Side-chain substitutions in a minibinder against Bicaudavirus ORF131

The target was structural protein ORF131 from Bicaudavirus.

Target sequence: MAKYEPKKGDYAGGAVKILDMFENGQLGYPEVTLKLAGEEANARRAGDERTKEAIHAIVKMISDAMKPYRNKGSGFQSQPIPGEVIAQVTSNPEYQQAKAFLASPATQVRNIEREEVLSKGAKKLAQAMAS

Starting binder sequence: MKKLTKKQKEFAKKLKEIAKKYENDSDISNEALEYAKKNGLLDSIDDFDFAKEALKSVFDEKDENA

Predicted complex (target, then binder):
Amino acid sequence: MAKYEPKKGDYAGGAVKILDMFENGQLGYPEVTLKLAGEEANARRAGDERTKEAIHAIVKMISDAMKPYRNKGSGFQSQPIPGEVIAQVTSNPEYQQAKAFLASPATQVRNIEREEVLSKGAKKLAQAMAS
Amino acid sequence: MKKLTKKQKEFAKKLKEIAKKYENDSDISNEALEYAKKNGLLDSIDDFDFAKEALKSVFDEKDENA
């Protein structure tokens, strides 16, 4: 049984949407972490190692920046990510490069090309059956 | 030997149910997040670390079984 199938939806685009919310202060730390974990898992299952690693690197950058704040008491889940964490992460060239990769048309073109290969295979099969 | 709280054990069981509902892993993580918020799994860093690892374990199982 094949371990990988192309997935519906744009996990790279999904990650970018999550990062836009993070940058705008719309997500708490647990929220951004768990939402990105889902898109990372989608990329891993699709065999898209570059996208998986880009998402993973961003999660790590956020986690590292959050370390001084992780031991706060009650209300941890409801606290916004500190503005200085957002600034630290978004000013990091590695973050900027990873987000640009996730948002790039080349990443979407690769996903579209994989969809086209699958559609072409189904079309070839249908043509063979019609003869 | 790790000892899971009752809350953590129930979260792990709930995650397996959620994983059966959805093919898309971001849908799994979104519903898991909402359950964890409602059930106090994000109240402390220890619970949050458990939730992260439990979710990763579910994704790893799906990879092995897919």

All structures, and all gains, losses and ties in binding, were computed rather than measured.

1. In silico, the affinity of the variant with N24->E and L42->I fell far below that of the starting design, which remained the current lead. Both were loop positions: N24 had hydrogen-bonded to target N42, and L42 had rested against target P30. The variant could not be placed reliably on the target, so neither substitution could be singled out.

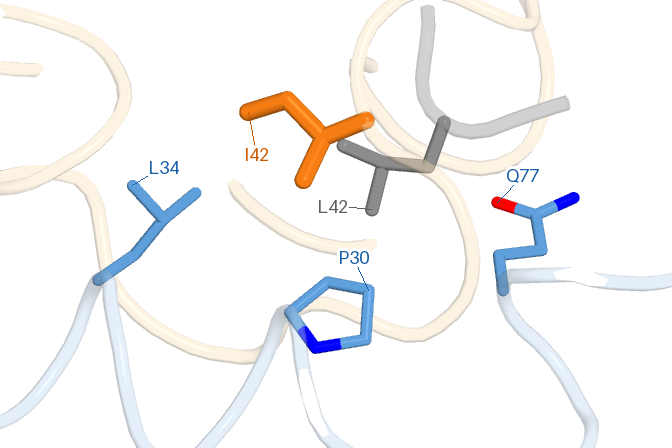
L42->I overlaid on the earlier pose, with the old side chain gray, the new one orange, and target P30, L34 and Q77 blue. Each close-up shows one of several predicted models, with close polar atoms joined by dashes; the text follows the consensus of the predictions, so the two can differ.

2. Within the binder, S26->A and L42->P sharply decreased predicted affinity. Position 26, in helix 2, still touched target E39, but P42 met target F76 instead of P30. The binder shifted, bringing its A36 against target F76 while its I45 lost that contact. Proline restricts the backbone and may have reshaped the loop.

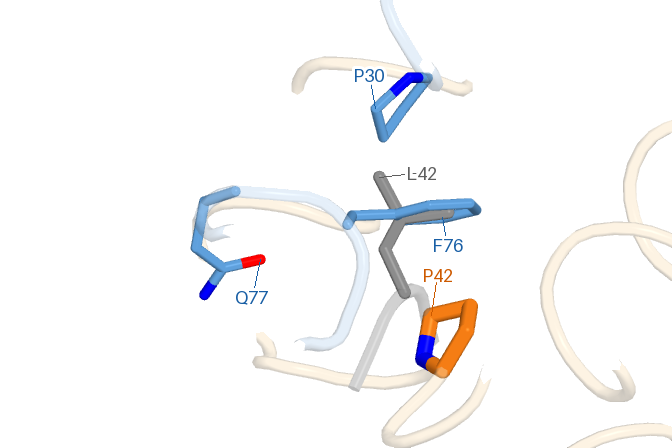
L42->P with target P30, F76 and Q77.

3. Modeling suggested that, upon L33->M and K62->V, the binder lost affinity. In helix 2, M33 kept leucine's contact with target E31 but exchanged target K35 for L34. In helix 3, V62 removed a positive charge near target R45 but hardly reached that residue, and binder D63 lost its salt bridge to it. Any relief from repulsion apparently failed to offset the losses.

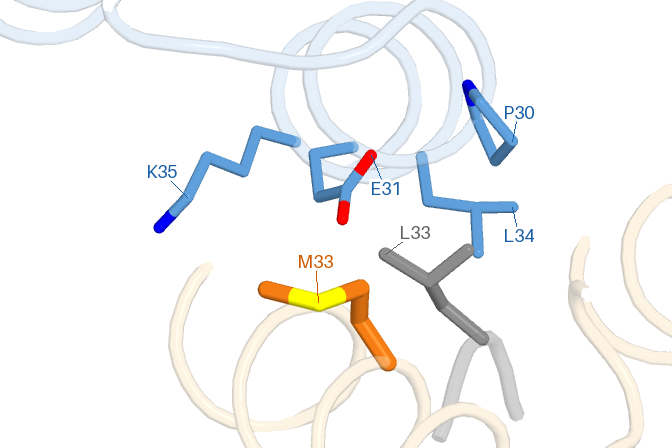
L33->M with target P30, E31, L34 and K35.

4. N30->E with D43->Y had essentially no effect on predicted binding. In helix 2, E30 replaced a hydrogen bond to target K35 with packing and a salt bridge, while loop position 43 stayed at the fringe, near target F76 and Q77. Pairing charges costs them some hydration, which may explain the lack of gain. Neither substitution was kept.

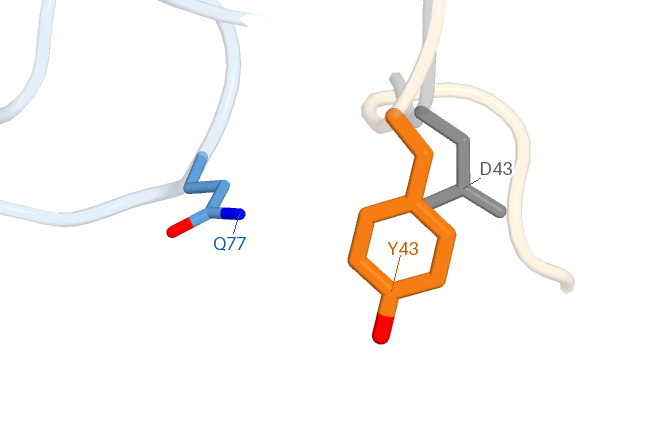
D43->Y beside target Q77.

5. With S29->A, the modeled complex seemed more tightly bound, and this variant became the current lead. S29, in helix 2, had hydrogen-bonded to the backbone of target L34, whereas alanine only grazed target L34 and G38. Binder S26 also stopped packing against target E39. The contacts did not explain the gain, though alanine's preference for helices may have contributed.

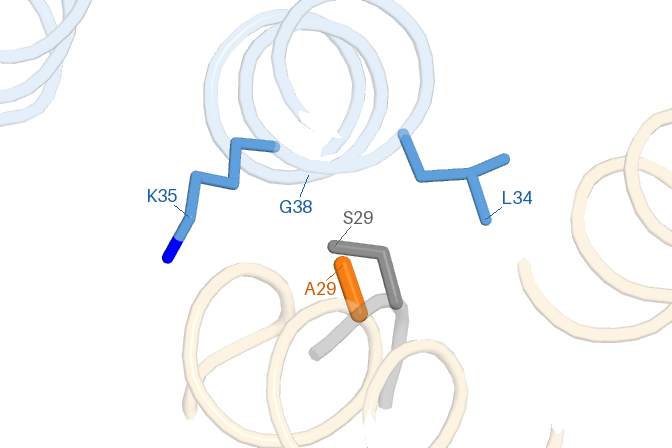
S29->A with target L34, K35 and G38.

6. When E23->T and N30->Y were made, the binder was predicted to bind far worse than the current lead. No dependable arrangement of the complex emerged. Loop residue E23 had lacked a steady contact, whereas N30 had hydrogen-bonded to target K35. Since glutamate had been tolerated at position 30, tyrosine's bulky ring was a plausible cause, though it was not tested alone.

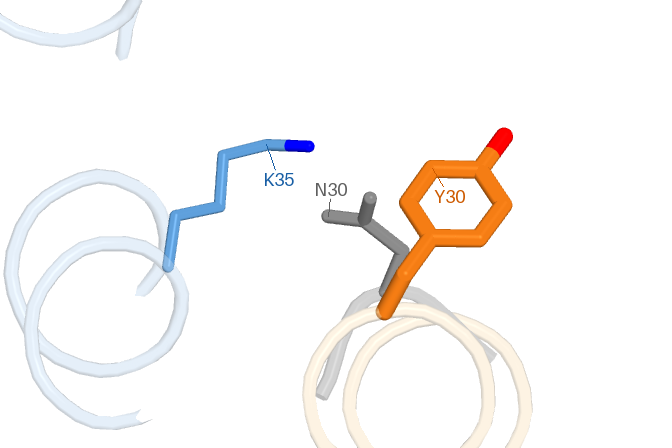
N30->Y beside target K35.

7. The computed affinity of the variant carrying L33->K and K37->M declined steeply, and its position on the target became uncertain. In helix 2, L33 had lain against target E31, L34 and K35, and K37 had formed a salt bridge with target E31. Methionine could not supply that charge, while lysine at 33 probably suited neither the nonpolar contact nor the nearby target K35.

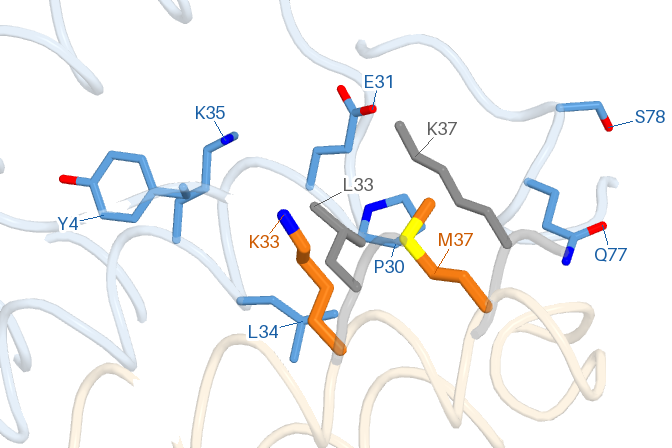
L33->K and K37->M with target residues including E31, L34 and K35.

8. The substitutions L42->S and F48->I decreased the binder's expected affinity. S42 scarcely reached target P30, which leucine had covered. In helix 3, I48 retained target Y29, P30 and T33 but lost phenylalanine's contact with target L34. Binder L33 and I45 picked up contacts, but these apparently did not compensate for the reduced nonpolar surface at 42 and 48.

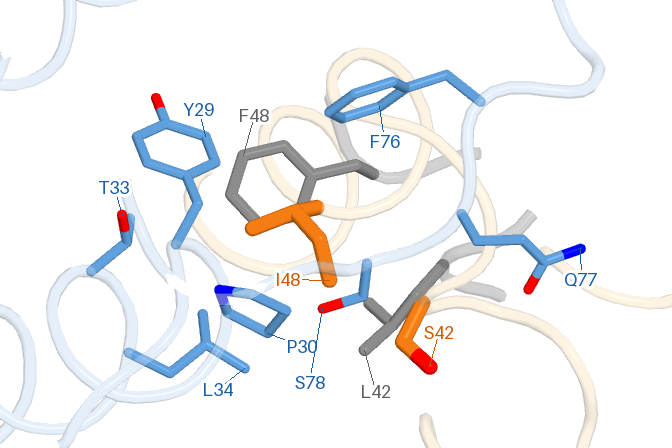
F48->I and L42->S with target residues including Y29, P30, T33 and L34.

9. Modeling indicated that the binder retained its affinity upon N24->Y, which was not carried forward. Tyrosine gave up the hydrogen bond to target N42. Binder S26 then hydrogen-bonded to that residue instead of target E39, against which it now packed. A neighbor taking over the bond may have masked the loss.

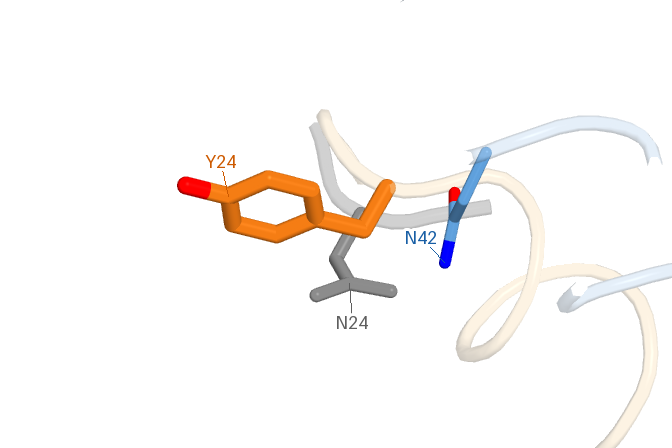
N24->Y beside target N42.

10. K52->V weakened predicted binding. The lysine, in helix 3, had leaned on target T33, whereas valine only brushed target T33 and L34. Valine was probably too short to bridge the gap, and its branching near the backbone is also less favorable in a helix.

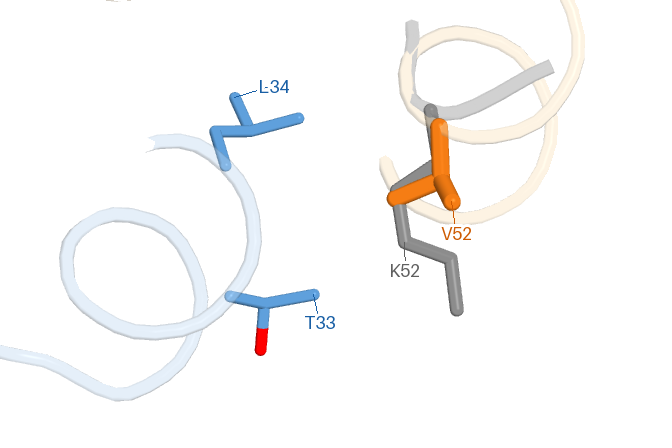
K52->V with target T33 and L34.

11. With I45->W and K52->Y, the complex seemed more tightly bound in the model, and both joined S29->A in the current lead. In helix 3, W45 kept isoleucine's contacts with target R70 and F76 and extended to target Y29 and M66. Y52 added target L34 to the existing T33 contact. The large rings plausibly covered this partly nonpolar surface better, although their contributions were not separated here.

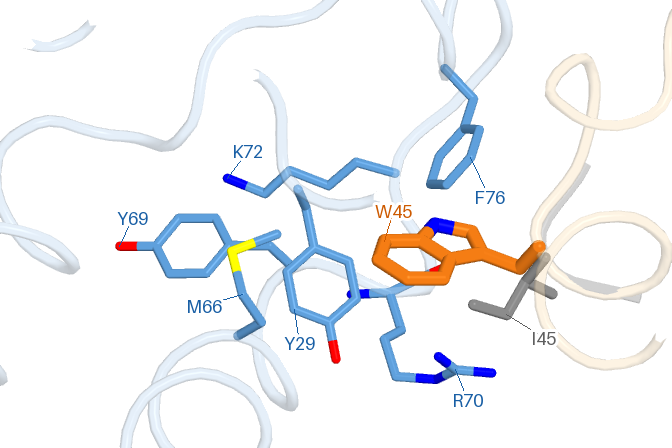
I45->W with target residues including Y29, M66, R70 and F76.

12. Once W45->F was made, the binder was expected to bind worse than the current lead. Phenylalanine held on to target R70 and F76 but lost target Y29 and M66. This single substitution suggested that an aromatic ring alone was not enough and that tryptophan's greater reach mattered.

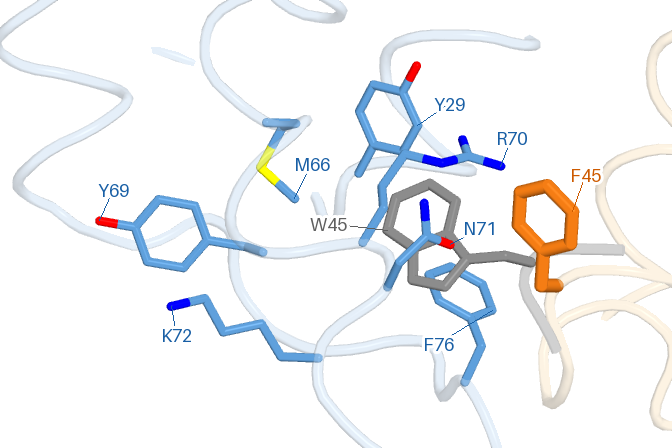
W45->F with target residues including Y29, M66, R70 and F76.

13. In silico, affinity dropped sharply for the variant with A29->L and F59->L, which had no reliable binding geometry. A29 had sat near target L34 and G38, where leucine may have been too large. F59, in helix 3, had covered target G38 and A41, small residues that leave room for a flat ring. Either substitution could have caused the loss.

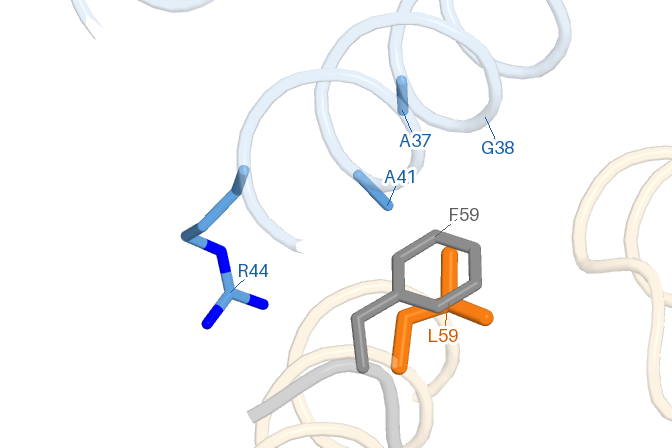
F59->L with target A37, G38, A41 and R44.

14. Within the binder, A29->G and Y52->F greatly decreased computed affinity. G29 lost alanine's light touch on target G38. F52 kept target L34 but lost T33, and binder F48 also came away from target T33. Glycine may have loosened helix 2, or tyrosine's hydroxyl may have helped seat the ring; the pairing left this unresolved.

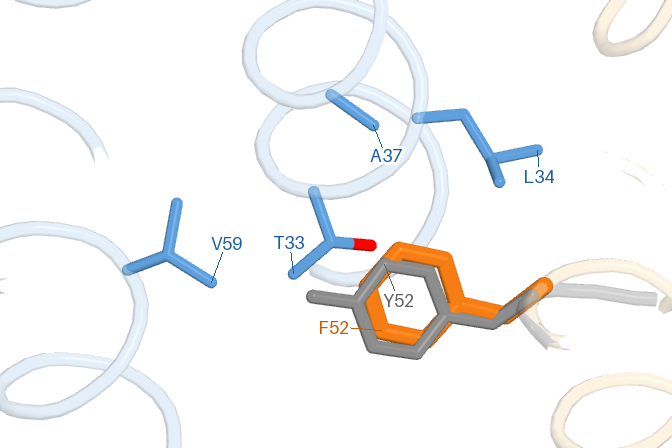
Y52->F with target T33, L34, A37 and V59.

15. Modeling suggested that, upon D63->F and A66->Q, the binder gained affinity, and both entered the current lead. Near the end of helix 3, F63 replaced salt bridges to target R44 and R45 with packing against both. Terminal Q66 touched and hydrogen-bonded to target R45, where alanine had made no steady contact. Arginine offers flat and nonpolar surfaces as well as charge, which may have suited the ring, but neither substitution was tested alone.

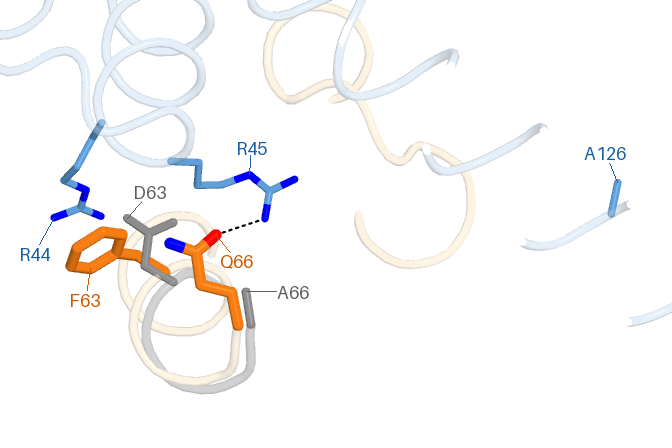
D63->F and A66->Q with target R44, R45 and A126.

16. E23->P had no appreciable effect on predicted binding and was not kept. Both residues only skimmed target R45. This loop position apparently contributed little to the interface and could accommodate proline's restricted backbone.

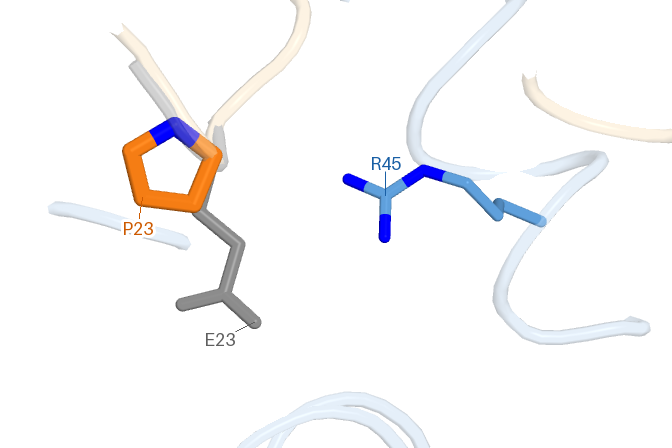
E23->P beside target R45.

17. With W45->F and F59->H, the modeled complex seemed more loosely bound. F45 touched target Y29, Y69, R70 and F76 but again lost M66. H59 preserved a backbone hydrogen bond with target R44 and contact with target A41, but no longer covered target A37 and G38. Because W45->F had already been unfavorable alone, histidine's share of the loss was uncertain.

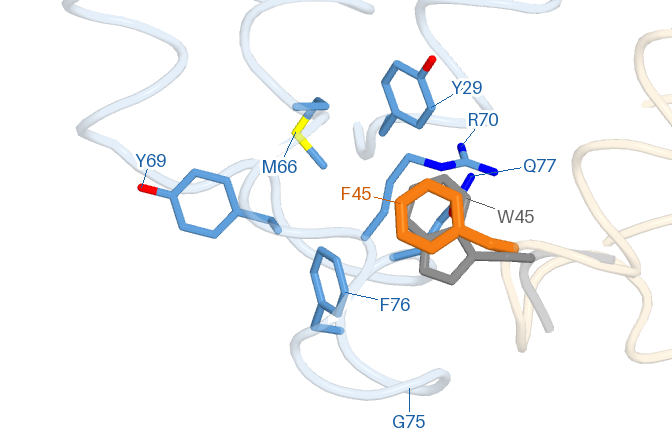
W45->F with target residues including Y29, M66, Y69, R70 and F76.

18. When E17->K and S26->A were made, the binder was predicted to bind about equally well, and the current lead stood. Position 17, in helix 1, made no steady contact either way. A26 traded a hydrogen bond to target E39 for packing against it. This tolerance pointed toward L42->P as the likelier problem in variant 2, although the surrounding sequence differed.

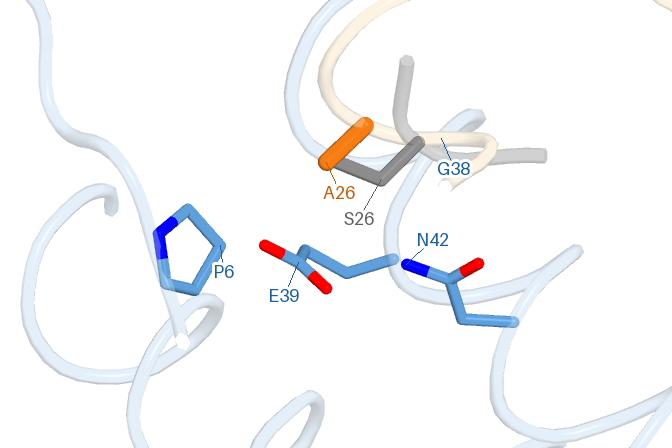
S26->A with target P6, G38, E39 and N42.

The best design overall was variant 15, which carried S29->A, I45->W, K52->Y, D63->F and A66->Q. It was predicted to bind far better than the starting design, with a confidently modeled interface.

Final binder sequence: MKKLTKKQKEFAKKLKEIAKKYENDSDIANEALEYAKKNGLLDSWDDFDFAYEALKSVFDEKFENQ

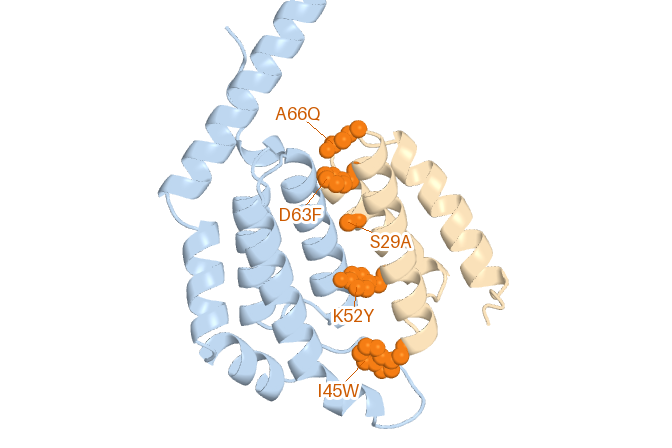
The final complex, with the target pale blue, the binder pale orange, and side chains that differ from the start as orange spheres.

The predictions favored large aromatic side chains along binder helix 3. The clearest case was tryptophan at 45, spanning target Y29, M66, R70 and F76. With support mainly from paired substitutions, they also favored F48 and Y52 around target T33 and L34, F59 over target A37, G38 and A41, and F63 with a polar Q66 at the patch formed by target R44 and R45. Elsewhere on the binder, they preferred alanine at 29 and retained leucines at 33 and 42.

Polar contacts bordered this packing in the best model. Binder D25, D49 and D60 paired with target R45, R70 and R44, respectively, though these aspartates were never varied. Binder K37 paired with target E31, and binder N30 hydrogen-bonded to target K35. Binder positions 17, 23, 24, 26, 30 and 43 each tolerated at least one replacement.

The predictions argued against phenylalanine in place of tryptophan at 45, and against valine at 52. More tentatively, since these came in pairs, they disfavored leucine or glycine at 29, tyrosine at 30, replacing the leucines at 33 and 42, and shrinking the side chains at 48 and 59.